The target is the bacterial ribonuclease VapC.

Target sequence: MNVVDSSGWLEYFADGPNAQFFAGAIEATDKLLVPAISVAEVFKRVLQQRSEDEALQAVALMRQGTMVELDFSLALHAAKLGHELKLPLADSIILATARAHDATLFTQDSDFEGIEGVQFISKQP

Starting minibinder sequence: SERFTMEVMAAVTNPPALLIFLEEAAGLVGEPPEIRRVLGELREAGRRVRRDGSTENVLEFYQIAVRLMGLFPEEKFDELRALRERVKARLRR

In silico complex, binder last:
Amino acid sequence: MNVVDSSGWLEYFADGPNAQFFAGAIEATDKLLVPAISVAEVFKRVLQQRSEDEALQAVALMRQGTMVELDFSLALHAAKLGHELKLPLADSIILATARAHDATLFTQDSDFEGIEGVQFISKQP
Amino acid sequence: SERFTMEVMAAVTNPPALLIFLEEAAGLVGEPPEIRRVLGELREAGRRVRRDGSTENVLEFYQIAVRLMGLFPEEKFDELRALRERVKARLRR
């Protein structure tokens, strides 16, 4: 199972320099878990940069994976994990989601660099 | 199949144009029963968007469109890419 954070989704949709790093995880939709917070982050960013129609297209494509909701138990685990690892709240939710499902997290966000279960690539300037 | 879907969505940026393309694409691949059924759902979703362009209705339209494109056989993708360009050219007139 694979999780991609919002940084990876945005790189993939933009066909950026690192898009191929994320393509395998995103395109294997039967193995793709999508945290609901990633939908919110991607929708907001595409809405700001392009249009509502393009933002809806992006999230419709994300929804081909299996959506994972933030329930009470996952929220508490994410908060504890984020406290221990000094992660922003959104990142801690995404990492906790990946760990709860034994999934690999794919990202280019340096907040995740060196964390177990994470496949990290450096963002290109 | 995911890359093909992304290519179509980037090239065809509104529900009416996407429906025109997908109707013709379904015909090109022979409208197997599952494609015919999902195309029917897409037409209904398109009617809802025309009556009410709400976020929810537009999202539903795109979700059905993505599902329909996932049913197209990969061996037809080159023909479907050519069709997309013909439809785009026609719609610019």

All structures and binding effects here are model predictions, so experiments might tell a different story.

## Round 1: V58R

Val58, on the binder's fourth helix, rested against the target's Leu56 and was changed to arginine. With V58R included, the binder was predicted to outbind the starting design, and it became the working design.

Arg58 kept the Leu56 contact and formed salt bridges with the target's Glu52 and Asp53. Placing a positive charge beside this acidic pair probably drove the gain, even as binder Met6 lost touch with target Leu61.

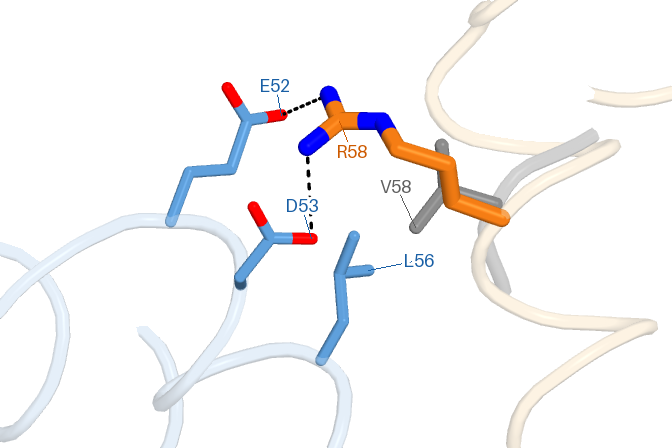
V58R, with the old side chain in gray, the new one in orange, and target residues Glu52, Asp53 and Leu56 in blue. Here and below, any dashes link polar atoms that lie close in one sampled model; only those that persist from model to model count as bonds in the text.

## Round 2: L59F

Next door, binder Leu59 also leaned on target Leu56. Swapping it for phenylalanine left predicted binding on par with the working design, so leucine stayed.

The ring additionally reached the target's Val59, Ala60 and Arg63, while binder Gln63 slipped off Ala60. Touching more surface brought no clear benefit.

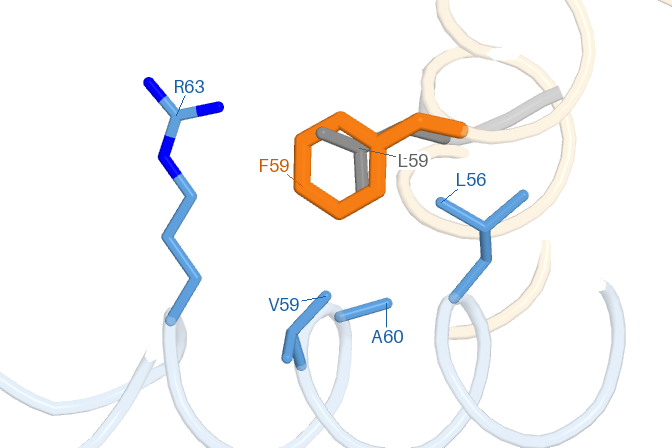
L59F beside target residues Leu56, Val59, Ala60 and Arg63.

## Round 3: R58K

Lysine replaced binder Arg58, the partner of target Glu52 and Asp53. Here's what R58K did in the model: it left affinity about the same. Arginine was retained.

Lys58 still lay against target Leu56 and paired with Asp53, though not with Glu52. A positive charge near Asp53 seemed to matter more than which residue supplied it.

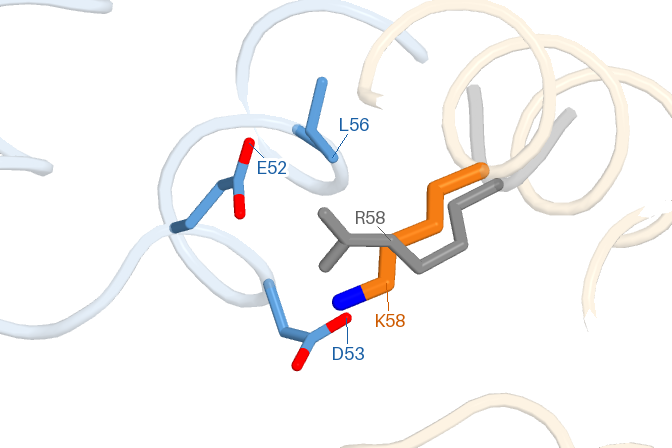
R58K with target residues Glu52, Asp53 and Leu56.

## Round 4: M9F

On the binder's first helix, Met9 touched target Gln57 and was changed to phenylalanine. The M9F variant was expected to bind more strongly than the working design, and the edit was carried forward.

Phe9 held on to Gln57 and also reached target Leu61. A broad, rigid ring plausibly covered this stretch of target helix better than flexible methionine.

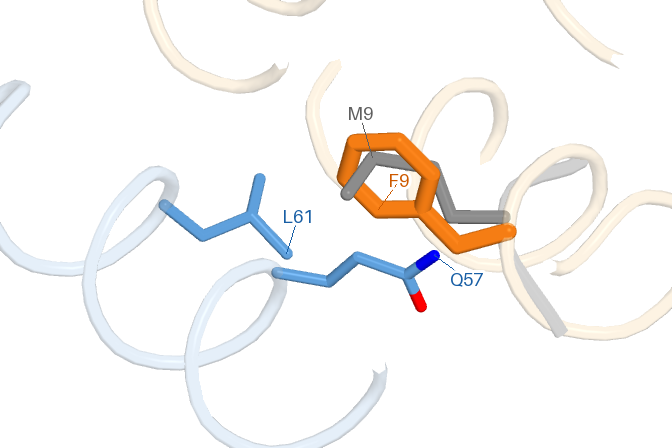
M9F with target residues Gln57 and Leu61.

## Round 5: F9L

Binder Phe9, now spanning target Gln57 and Leu61, was changed to leucine. The predicted call on F9L was worse, and phenylalanine stayed.

Leu9 touched the same residues, although binder Val66 lost contact with target Ala60. Leucine may have filled the space less fully, since having the same neighbors need not mean fitting them equally well.

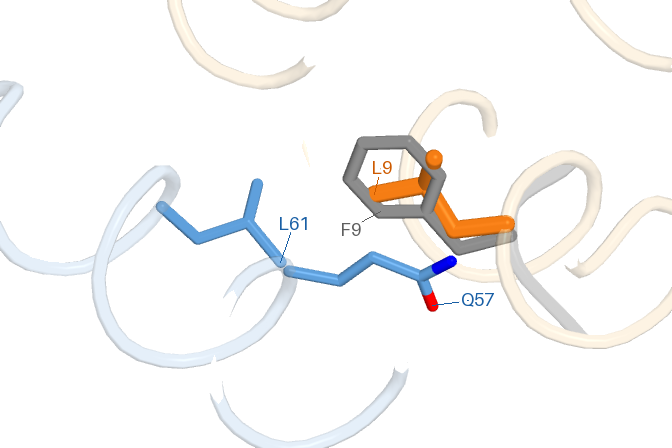
F9L beside target residues Gln57 and Leu61.

## Round 6: Q63Y

Binder Gln63 sat against the target's Ala60 and Arg63, hydrogen bonding to the latter. With tyrosine in its place, the binder was predicted to track the working design closely, and the edit was set aside.

Tyr63 kept only the packing against Arg63, while binder Glu60 gained a salt bridge to that arginine. The gain and the losses may have offset each other.

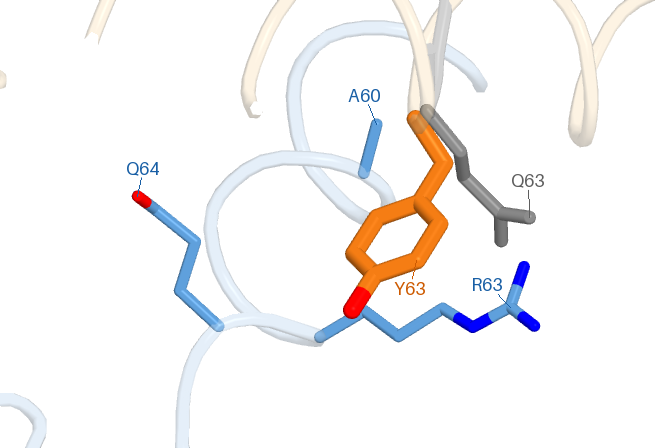
Q63Y with target residues Ala60, Arg63 and Gln64.

## Round 7: R58E

Glutamate reversed the charge of binder Arg58, which had paired with target Glu52 and Asp53. Modelled binding came out far looser than the working design's, so arginine remained.

Glu58 still touched target Leu56, but the salt bridges were gone and its negative charge sat close to Asp53. Attraction had probably turned into repulsion.

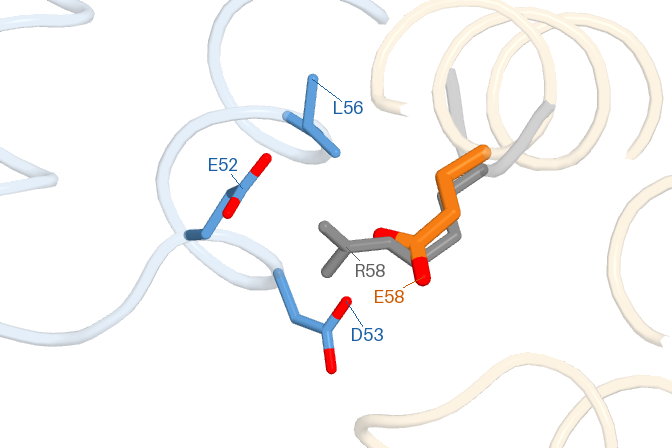
R58E with target residues Glu52, Asp53 and Leu56.

## Round 8: L59P

Proline replaced binder Leu59, which met target Leu56 from the fourth helix. The edit lowered predicted affinity and was dropped.

Pro59 still reached Leu56, but binder Thr55 lost its hydrogen bond to target Glu52, and binder Gln63 left target Ala60. Proline lacks the backbone NH that helps hold a helix together, so local distortion was a likely cause.

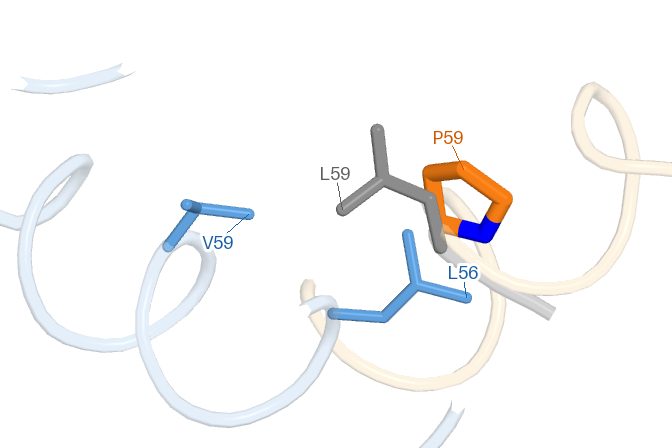
L59P beside target residues Leu56 and Val59.

## Round 9: V12F

Val12, in the loop after the binder's first helix, only grazed target Gln57. It was changed to phenylalanine. The V12F variant was expected to show stronger binding than the working design, and took its place.

Phe12 made a backbone hydrogen bond to Gln57, while binder Thr13 gave up its own and settled against target Glu54. The benefit may have come from repositioning the loop more than from direct packing by the ring.

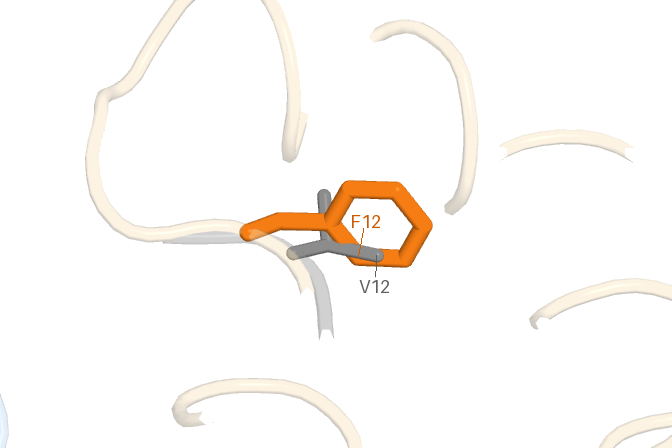
V12F, with no target residue close enough to be drawn.

## Round 10: F4L

Phe4, on the binder's first helix, had no lasting contact with the target and was changed to leucine. The computed verdict on F4L was no real difference, and Phe4 stayed.

Leu4 did not engage the target either, suggesting that this position contributed little to the interface.

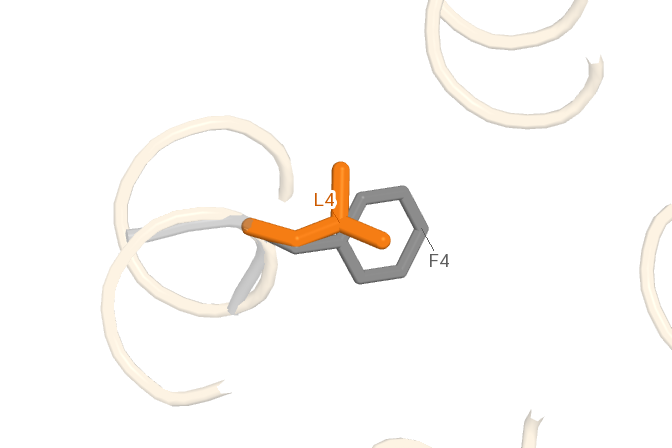
F4L, with no target residue near enough to show.

## Round 11: E2L

Binder Glu2 lay against target Glu27 and hydrogen bonded to target Gln64. With leucine there, predicted binding stayed close to that of the working design, which kept its glutamate.

Leu2 lost the hydrogen bond but touched the target's Ile26, Glu27 and Leu61. It looked like an even trade of polar contact for hydrophobic packing.

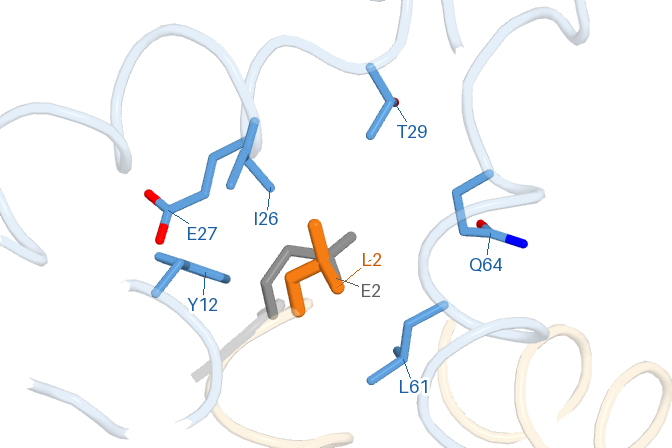
E2L among target residues Tyr12, Ile26, Glu27, Thr29, Leu61 and Gln64.

## Round 12: F9Y

Tyrosine added a hydroxyl to binder Phe9, the ring lying across target Gln57 and Leu61. The model rated F9Y a looser binder than the working design, and it was not kept.

Tyr9 retained Gln57 but lost Leu61, perhaps because the polar hydroxyl suited that greasy spot poorly. A new salt bridge from binder Arg3 to target Asp15 did not compensate, nor did contact between binder Leu59 and target Ala60.

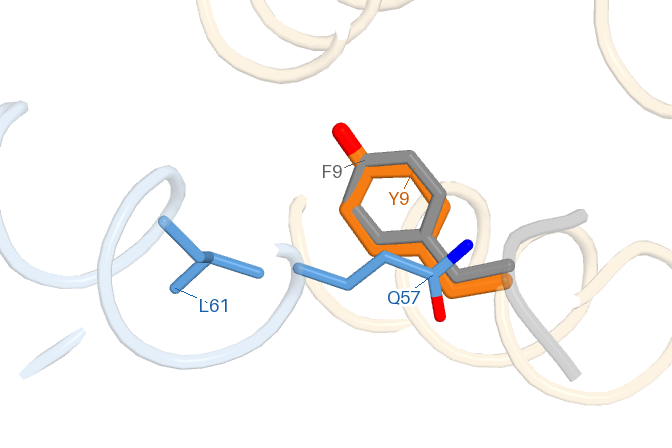
F9Y with target residues Gln57 and Leu61.

## Round 13: Y62Q

Tyr62, on the binder's fourth helix, nestled against target Asp53, Leu56 and Gln57 and hydrogen bonded to Asp53. Here's what glutamine did in its place: it lowered computed affinity. Tyrosine stayed.

Gln62 touched Leu56 and Gln57 but no longer reached Asp53, which probably accounted for the drop. Binder Thr13 regained its backbone hydrogen bond to Gln57 without making up the difference.

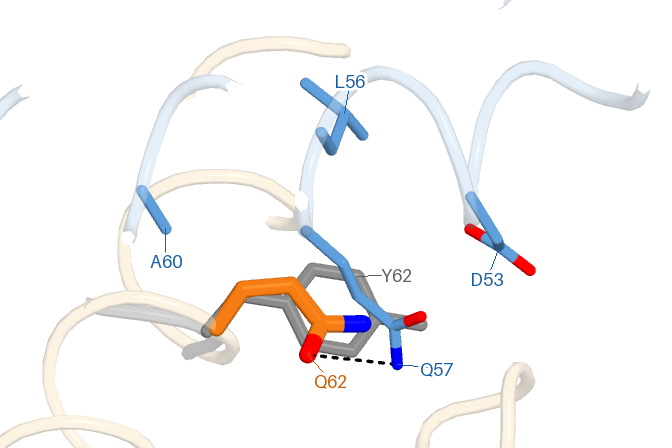
Y62Q with target residues Asp53, Leu56, Gln57 and Ala60.

## Round 14: Y62L

The same binder tyrosine, with its hydrogen bond to target Asp53, was next changed to leucine. The Y62L variant was expected to bind far more weakly than the working design and was discarded.

Leu62 likewise kept target Leu56 and Gln57 and lost Asp53. Binder Thr13 came away from target Glu54, though binder Phe9 and Leu59 gained contacts. Both replacements pointed to the value of tyrosine's reach and hydroxyl, but the contacts did not clearly explain why leucine cost more.

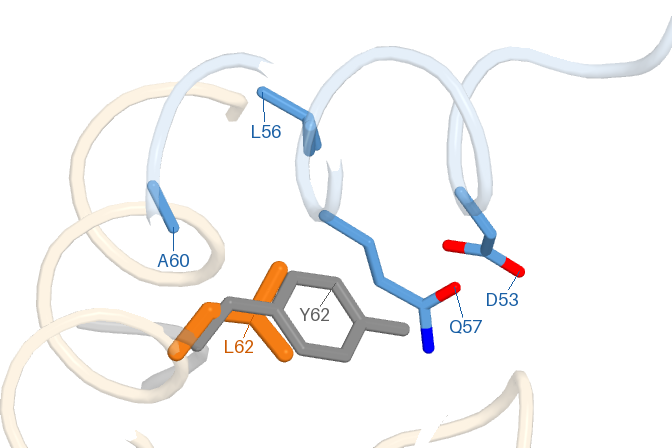
Y62L beside target residues Asp53, Leu56, Gln57 and Ala60.

## Round 15: M6A

Binder Met6, which leaned on the target's Tyr12 and Phe13, was trimmed to alanine. The predicted call was about even, so methionine remained.

Ala6 lost those aromatic neighbors and only brushed target Leu61, while binder Glu2 picked up target Thr29. The methionine's packing apparently added little.

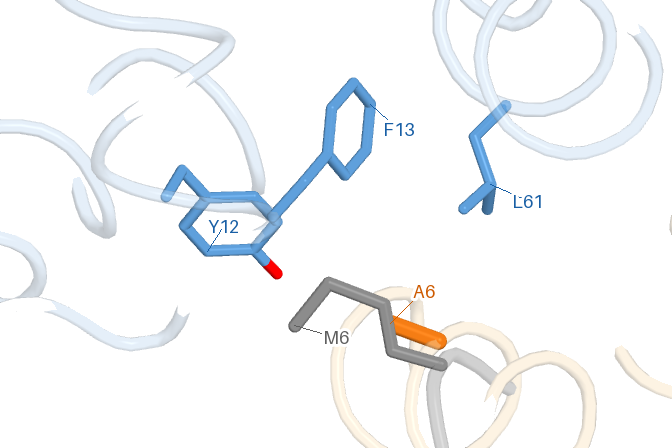
M6A with target residues Tyr12, Phe13 and Leu61.

## Round 16: Q63M

Methionine replaced binder Gln63, which at this stage rested on target Ala60 and Arg63. With Q63M included, the binder was predicted to roughly match the working design, and the edit was left out.

Met63 had the same partners, suggesting that this position did not need a polar tip. Binder Arg3 paired with target Asp15 and binder Leu59 reached Ala60, to no evident advantage.

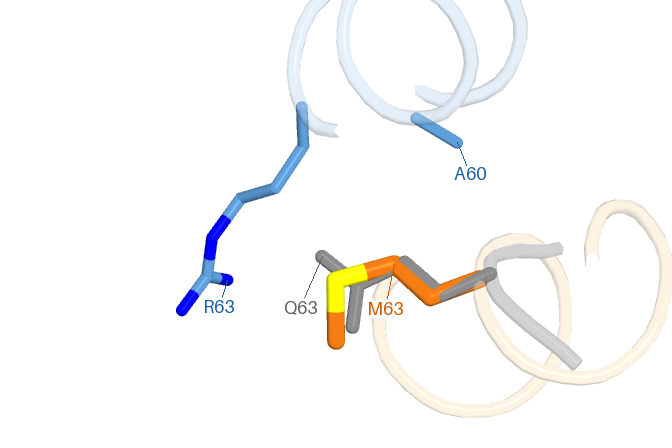
Q63M beside target residues Ala60 and Arg63.

## Round 17: R58D

Binder Arg58, bridging to target Glu52 and Asp53 and touching Leu56, was changed to aspartate. Predicted binding was far looser than the working design's, and arginine stayed.

The short Asp58 lost Leu56 and put a negative charge near Asp53. As with glutamate, repulsion probably compounded the loss of the salt bridges, outweighing contacts gained by binder Arg3 and Leu59.

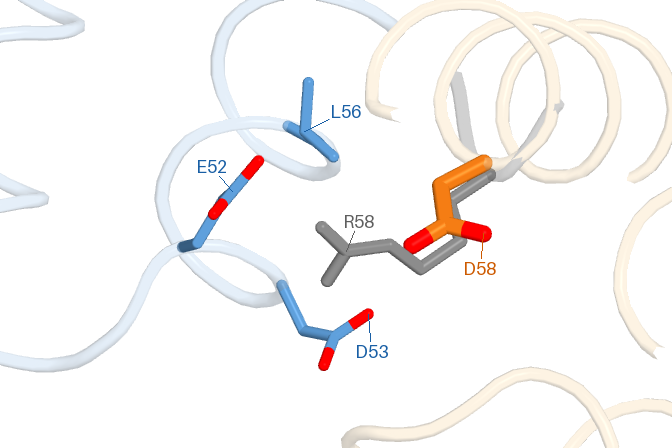
R58D with target residues Glu52, Asp53 and Leu56.

## Round 18: R58M

Methionine, long but uncharged, took the place of binder Arg58 beside target Glu52, Asp53 and Leu56. R58M reduced modelled affinity and was not carried forward.

Met58 kept only the Leu56 contact. The penalty was milder than with either acid, consistent with losing attraction without adding repulsion.

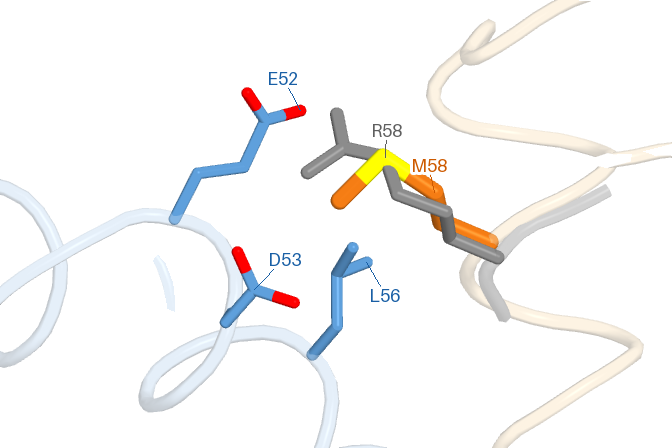
R58M beside target residues Glu52, Asp53 and Leu56.

## Round 19: F12L

Binder Phe12, with its backbone hydrogen bond to target Gln57, was changed to leucine. The F12L variant was expected to show weaker binding than the working design, so phenylalanine was retained.

Leu12 hardly reached Gln57, and binder Thr13 left target Glu54 to resume its backbone hydrogen bond to Gln57. This echoed the arrangement with valine, supporting the idea that the ring helped position the loop.

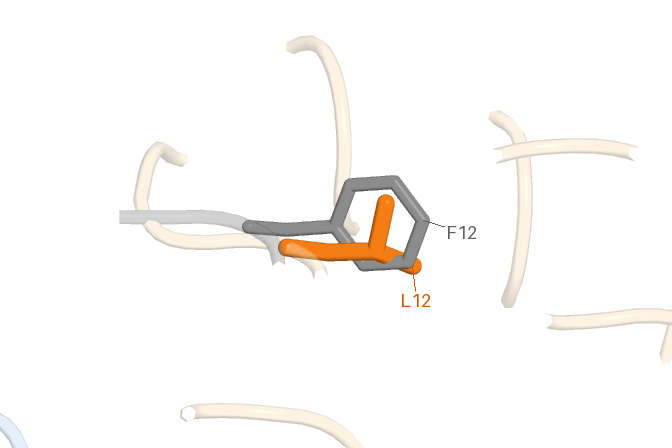
F12L, with no target residue close enough to appear.

## The final design

The best design overall combined M9F+V12F+V58R. It was predicted to bind far better than the start, with a confidently modelled interface.

Final sequence: SERFTMEVFAAFTNPPALLIFLEEAAGLVGEPPEIRRVLGELREAGRRVRRDGSTENRLEFYQIAVRLMGLFPEEKFDELRALRERVKARLRR

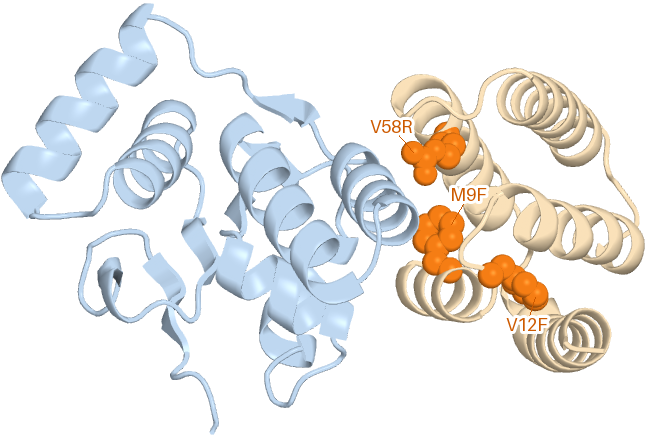
The final complex, with the target in pale blue, the binder in pale orange and the side chains changed by M9F+V12F+V58R as orange spheres.

## What VapC wants from a binder

The predictions favor a binder that matches the target helix running from Glu52 to Gln64. At its acidic end, binder position 58 does best with a positive charge, either arginine or lysine. Binder position 62 favors tyrosine, which lies along target Leu56 and Gln57 while hydrogen bonding to Asp53. Phenylalanine is preferred at binder position 9, against target Gln57 and Leu61, and at position 12, where it seems to shape the loop.

Binder Thr5, Thr13, Thr55 and Val66 also meet the target, but their preferences went untested. Binder positions 2, 4, 6 and 63 tolerated the edits tried without improving, as did position 59 with phenylalanine.

Above all, the predictions argue against an acid at binder position 58 or leucine at 62. They also disfavor methionine at 58, glutamine at 62, leucine or tyrosine at 9, leucine at 12, and proline within the helix at 59.